Step by step through a nanobody interface on the penicillinase repressor

The target is the penicillinase repressor, a bacterial DNA-binding protein that holds penicillinase genes switched off. The binder is a nanobody, a single antibody domain that reaches its target mainly through three loops, CDR1, CDR2 and CDR3. Residues are numbered sequentially along each chain as shown, not by an antibody scheme.

Target sequence: MPQLKESELEVLRILWEQGPQKPAEIQEQFAWIIENGTLRSVLRGLVESGHATREKQGKAYFYRASASKRNMLSKMFRRMADVFTGGSPAELITQLVQAEKLSPDEIEQLRQIAQDEPKRPKKKQRK

Starting nanobody sequence: QVQLQESGGGLVQAGGSLRLSCAAAGRPENIVLVGWFRQAPGKEREFVGTMIRSGDSTYYADSVKGRFIISRDNAKNTVYLQMNSLKPEDTAVYYCAALALFKKYGILEIYWGQGTQVTVSS

Everything here is computed, not measured: both the structures and the changes in binding come from a structure prediction model, which judges each variant by how good its interface looks.

The modelled site mixes greasy and charged surface. On the target, Leu9, Trp16, Leu73, Met76, Met80, Val83, Phe84 and Leu96 offer hydrophobic contact, while Glu6 and Glu10 carry negative charge and Lys69 and Lys101 positive charge. The starting nanobody covers much of this with CDR3. Its Leu99, Ile107, Leu108 and Ile110 lie against the greasy residues, its Lys104 forms a salt bridge with target Glu10, and its Tyr105 sits among Glu6, Leu9, Glu10 and Arg13. CDR1 and CDR2 cover the neighboring stretch around Phe84, Gln95, Gln98 and Ala99. Each step below makes one mutation in the template, meaning the best design so far.

The first step is in CDR2, Ser54 to Gln. Ser54 is a small polar residue whose side chain hydrogen-bonds to the backbone of target Gln98 and Ala99, and it also rests against Ala99. The mutation comes out level with the template in the prediction, so the template stays as it is. Gln54 has only slight contact with Gln98 and Ala99. The contacts alone would suggest a loss, and they do not explain why the prediction holds steady.

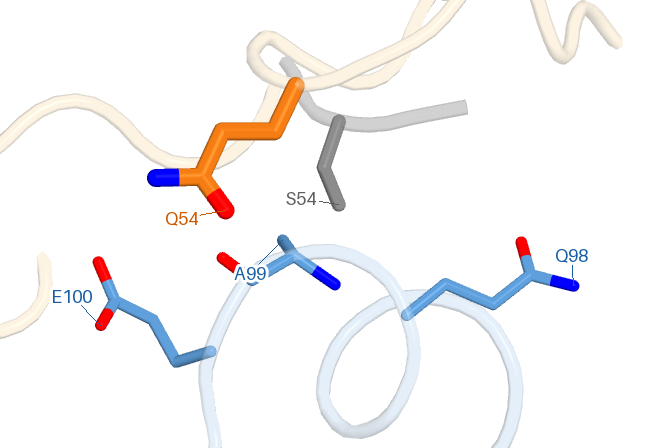
Ser54 to Gln in close-up, with the old side chain in gray, the new one in orange and target residues Gln98, Ala99 and Glu100 in blue. The close-ups each come from a single predicted structure, whose polar contacts are dashed; the text goes by what most predictions agree on, which may be fewer bonds.

Next comes Ile110 to Leu, near the end of CDR3. Ile110 packs against target Met80, Val83 and Phe84, and its backbone hydrogen-bonds to Gln3. The variant is a poorer predicted binder, and the template is kept. The model does not settle on a reliable placement for it, so no new contacts can be read. Leu is as greasy as Ile and about the same size, so the difference probably lies in side-chain shape.

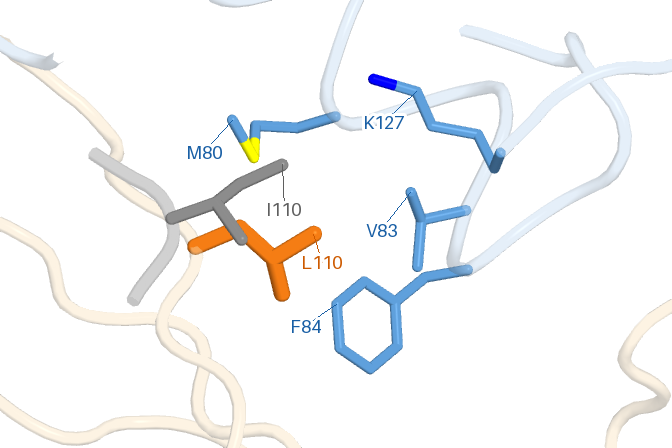
Ile110 to Leu in close-up, with target residues Met80, Val83, Phe84 and Lys127.

The reverse kind of swap follows at another CDR3 position, Leu108 to Ile. Leu108 packs against target Phe77, Met80 and Leu96. This variant falls behind the template in the prediction and is set aside. Its pose is too uncertain to interpret. Again greasiness and size barely change, which points tentatively to shape.

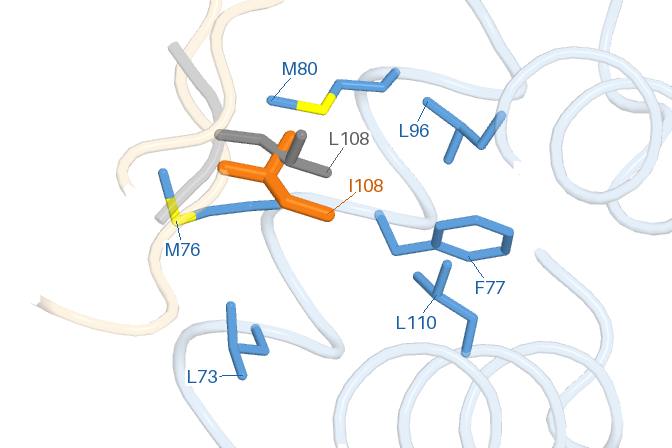
Leu108 to Ile in close-up, with target residues including Leu73, Met76, Phe77, Met80 and Leu96.

At the start of CDR3, the mutation is Leu99 to Asp. Leu99 lies against target Met80 and Phe84, both hydrophobic. With Asp the design is a poorer predicted binder, and the template does not change. The model gives no dependable pose. A likely reason is that a greasy side chain has been traded for a charged one where the target offers greasy surface.

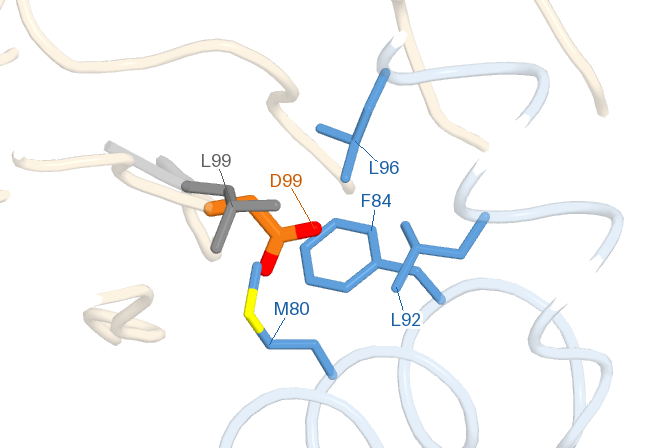
Leu99 to Asp in close-up, with target residues Met80, Phe84, Leu92 and Leu96.

Lys103 to Tyr is the next mutation, further along CDR3. Lys103 only grazes the target, near Lys101, Leu102, Ser103 and Glu106. Behind the template once more in the prediction, this variant is not carried forward. Its binding arrangement is not modelled with confidence. One plausible cost is the loss of a positive charge close to the negative Glu106.

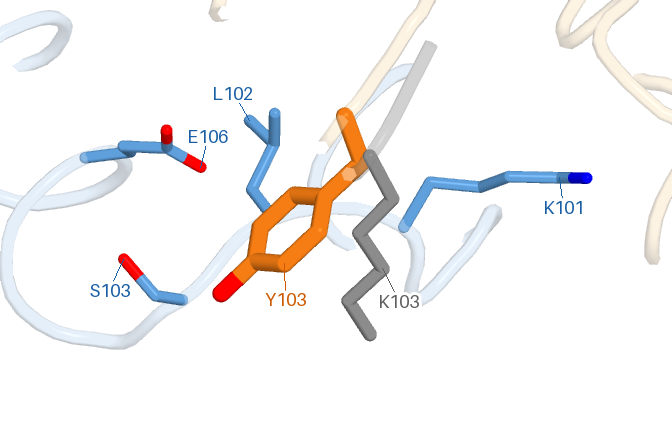
Lys103 to Tyr in close-up, with target residues Lys101, Leu102, Ser103 and Glu106.

Tyr105 to Pro changes one of the busiest residues in CDR3. Tyr105 packs against target Glu6, Leu9, Glu10 and Arg13, hydrogen-bonds to Glu10, and makes a backbone hydrogen bond to Lys69. The proline variant is the poorer predicted binder, so Tyr105 remains. No trustworthy pose is available for Pro105. Proline has neither the aromatic ring nor the hydroxyl group of Tyr, which probably costs much of this contact.

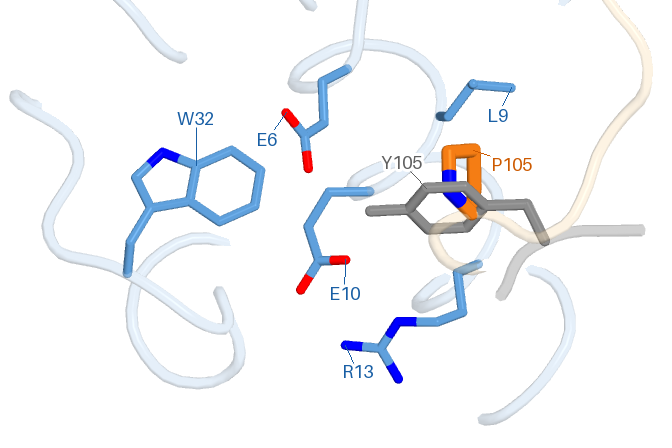
Tyr105 to Pro, with the variant laid onto the earlier design's pose and target residues Glu6, Leu9, Glu10, Arg13 and Trp32.

Back in CDR2, the mutation is Ser57 to Met. Ser57 sits at the edge of the interface, with only faint contact to target Gln98. The longer, greasy side chain comes out behind in the prediction, and the template keeps Ser57. Where Met57 would sit is unclear from the model. A side chain that cannot hydrogen-bond may suit this polar neighborhood poorly.

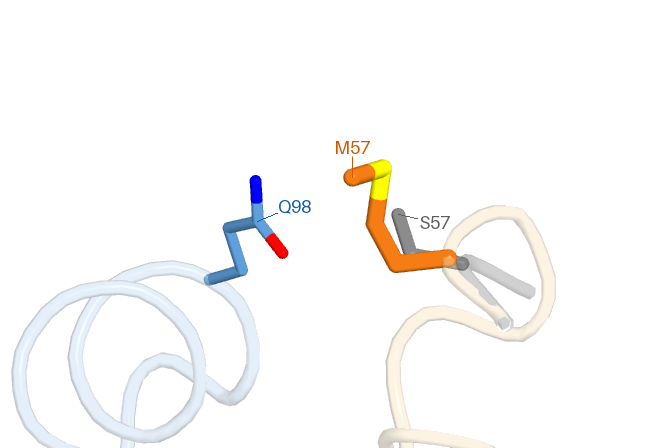
Ser57 to Met, with the variant laid onto the earlier design's pose and target residue Gln98.

Ala97 to Arg places a long, charged side chain at the beginning of CDR3. Ala97 is small and makes slight contact with target Phe84. The Arg variant is a poorer predicted binder and is dropped. The model is unsure how it would dock. Arg may simply be too large or too charged for a spot beside Phe84.

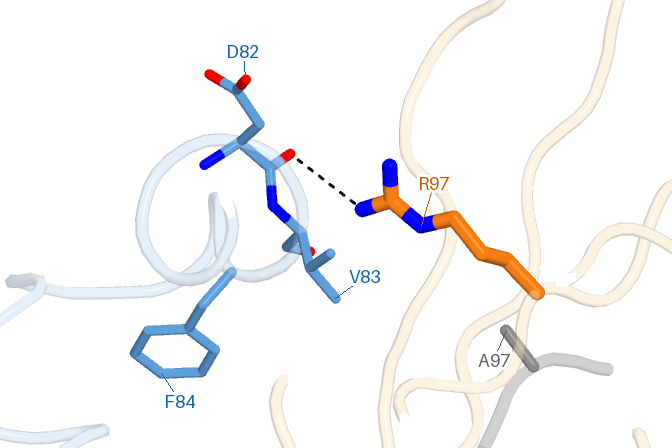
Ala97 to Arg in close-up, with target residues Asp82, Val83 and Phe84.

The same kind of side chain is then tried in the middle of CDR3, Gly106 to Arg. Gly106, which has no side chain beyond a hydrogen, lies lightly against target Lys69 and Leu73. The prediction puts this variant behind the template too, and Gly106 stays. Its pose is not reliable enough to describe. Bringing a positive charge near Lys69, also positive, is a likely drawback.

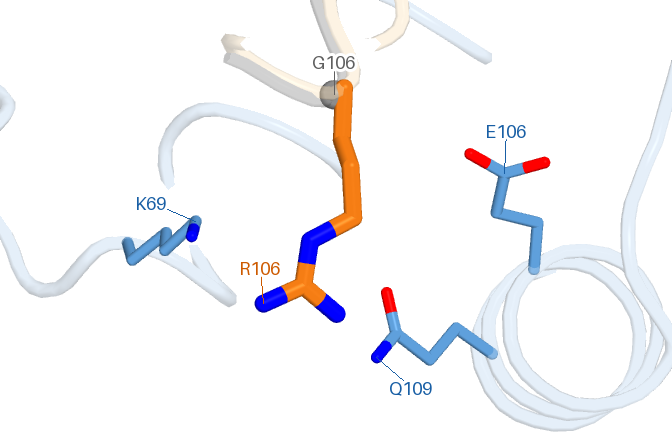
Gly106 to Arg in close-up, with target residues Lys69, Glu106 and Gln109.

Glu109 to Gln is a subtle mutation in CDR3: the size hardly changes, but the negative charge goes. Glu109 has only marginal contact with target Gln3, Leu4, Met76 and Met80. The variant is a better predicted binder and becomes the template. Gln109 now packs against Gln3, and its side chain hydrogen-bonds to the backbone of Leu4. Elsewhere, nanobody Arg27 gains a salt bridge with target Glu6, while Leu108 loses its packing on Phe77. A neutral polar side chain seems to suit this spot better than a charged one.

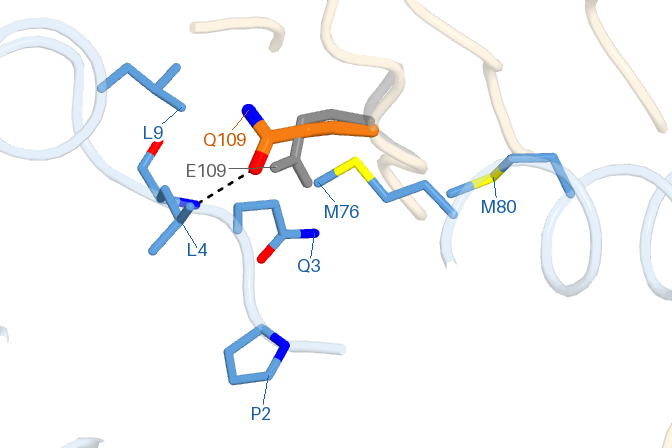
Glu109 to Gln in close-up, with target residues Pro2, Gln3, Leu4, Leu9, Met76 and Met80.

In this new template, the next mutation is Phe102 to Leu in CDR3. Phe102 has no steady contact with the target. The prediction barely moves, and the template keeps its Phe. Leu102 just brushes target Leu9, and Leu108 regains packing on Phe77. With so little contact before or after, a neutral result is unsurprising.

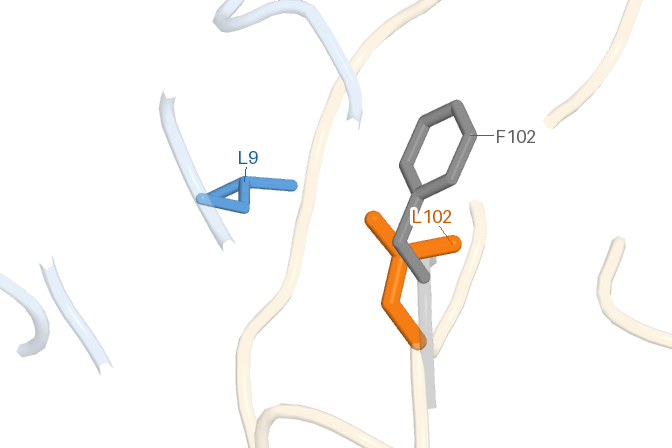
Phe102 to Leu in close-up, with target residue Leu9.

Position 57 in CDR2 returns with a different side chain, Ser57 to Tyr. As before, Ser57 does little beyond touching target Gln98. This time the variant comes out ahead in the prediction, and it is the new template. Tyr57 hydrogen-bonds to Glu91 and packs against Glu91, Thr94, Gln95 and Gln98. Around it, Phe47 gains packing on Phe84, Thr50 a hydrogen bond to Gln95, and Tyr59 packing on Thr85, while Ser54 loses its hydrogen bond to Gln98 and its packing on Ala99. Tyr probably works where Met did not because it pairs a broad ring with a group that can hydrogen-bond.

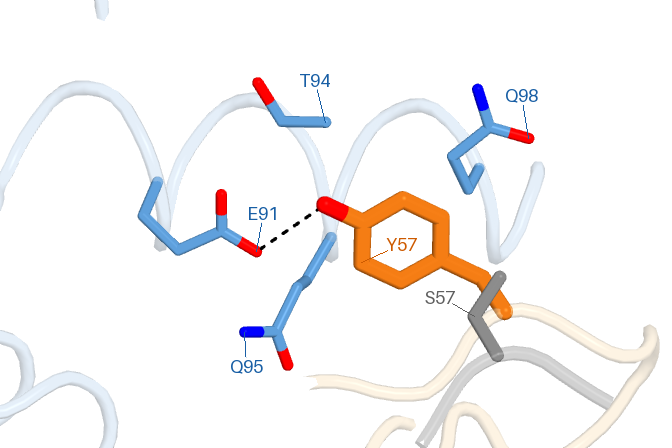
Ser57 to Tyr in close-up, with target residues Glu91, Thr94, Gln95 and Gln98.

Position 108 in CDR3 is also revisited, with Leu108 to Phe. In the current template Leu108 touches target Met76, Phe77 and Met80 only lightly. The Phe variant is a far better predicted binder and takes over as the template. Phe108 packs against Leu73, Met80, Leu96, Leu102 and Leu110, all hydrophobic. Nearby, Phe47 adds contacts with Thr85 and Gly86, Phe37 gives up its packing on Val83 and Phe84, and Thr50 trades its hydrogen bond to Gln95 for one to the backbone of Phe84. The larger aromatic side chain likely fills greasy space that Leu leaves open.

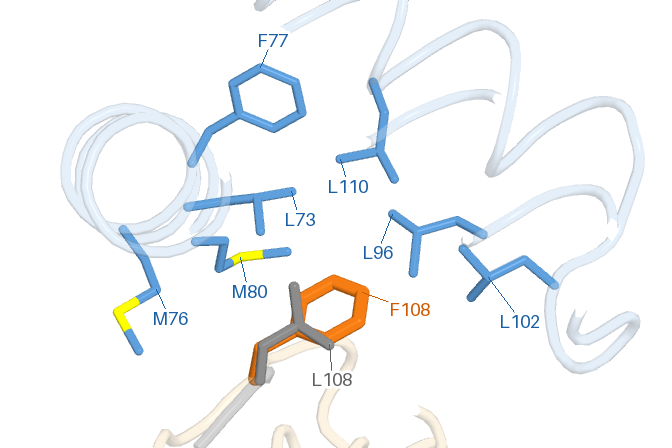
Leu108 to Phe in close-up, with target residues including Leu73, Met80, Leu96, Leu102 and Leu110.

Leu99 to Gly then tests position 99 by removing nearly the whole side chain. Leu99 still packs against target Met80 and Phe84. The variant is a poorer predicted binder, and Leu99 stays in the template. Gly99 keeps only traces of those two contacts. Phe47 loses its packing on Phe84, Thr85 and Gly86, although Val32 gains Leu96 and Phe37 regains Val83 and Phe84. Taken with the Asp variant, this suggests that the position needs greasy bulk.

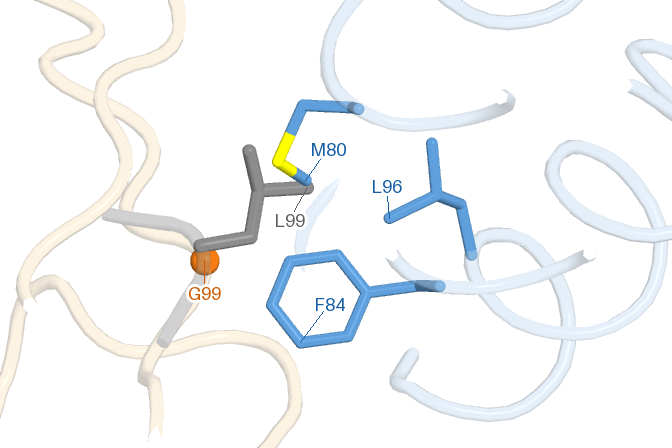
Leu99 to Gly in close-up, with target residues Met80, Phe84 and Leu96.

In Leu101 to Tyr, the residue changed is a CDR3 leucine that packs against target Lys101 and Leu102. The two designs are about equal in the prediction, so the template is retained. Tyr101 packs against Leu102 and Glu106 and hydrogen-bonds to Glu106, and Leu33 gains Leu96. Against that, Lys103 loses its hydrogen bond to the backbone of Lys101. These gains and losses may roughly cancel.

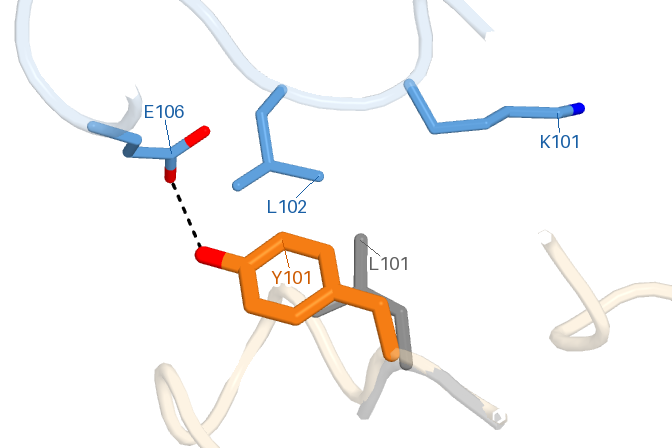
Leu101 to Tyr in close-up, with target residues Lys101, Leu102 and Glu106.

The overall best design is therefore the template that carries Glu109 to Gln, Ser57 to Tyr and Leu108 to Phe. It is a far better predicted binder than the starting nanobody, and its interface is modelled with confidence.

Final nanobody sequence: QVQLQESGGGLVQAGGSLRLSCAAAGRPENIVLVGWFRQAPGKEREFVGTMIRSGDYTYYADSVKGRFIISRDNAKNTVYLQMNSLKPEDTAVYYCAALALFKKYGIFQIYWGQGTQVTVSS

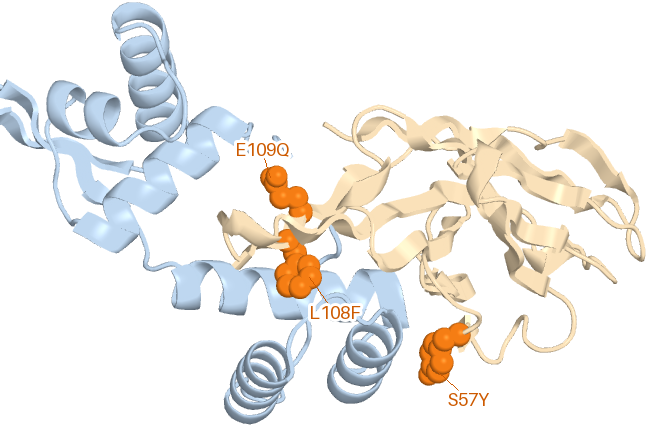
The whole final complex, with the target in pale blue, the nanobody in pale orange and the side chains that differ from the start as orange spheres.

What does this target want from a binder? The predictions favor a greasy core in CDR3, set against target Met80, Phe84, Leu96 and their neighbors. Position 108 favors a large aromatic side chain, Phe over Leu, with Ile behind Leu in the earlier template. Position 99 favors Leu over either a charge or no side chain, and position 110 favors Ile over the closely similar Leu. Around this core, polar groups help when they have a partner: Tyr57 with Glu91, Gln109 with the backbone of Leu4, and Tyr105 with Glu10. Lys103 is favored over Tyr and, in the final model, forms a salt bridge with Glu106; Lys104 does the same with Glu10, though no mutation tests it. Positions 54, 101 and 102 each tolerate the one change tried. The predictions advise against Arg at positions 97 and 106, where small residues sit, against Pro at 105, and against a greasy chain such as Met at 57. Many of the poorer variants lack a reliable pose, so the reasons given for them remain inferences, and whether any of these designs binds in reality is unknown.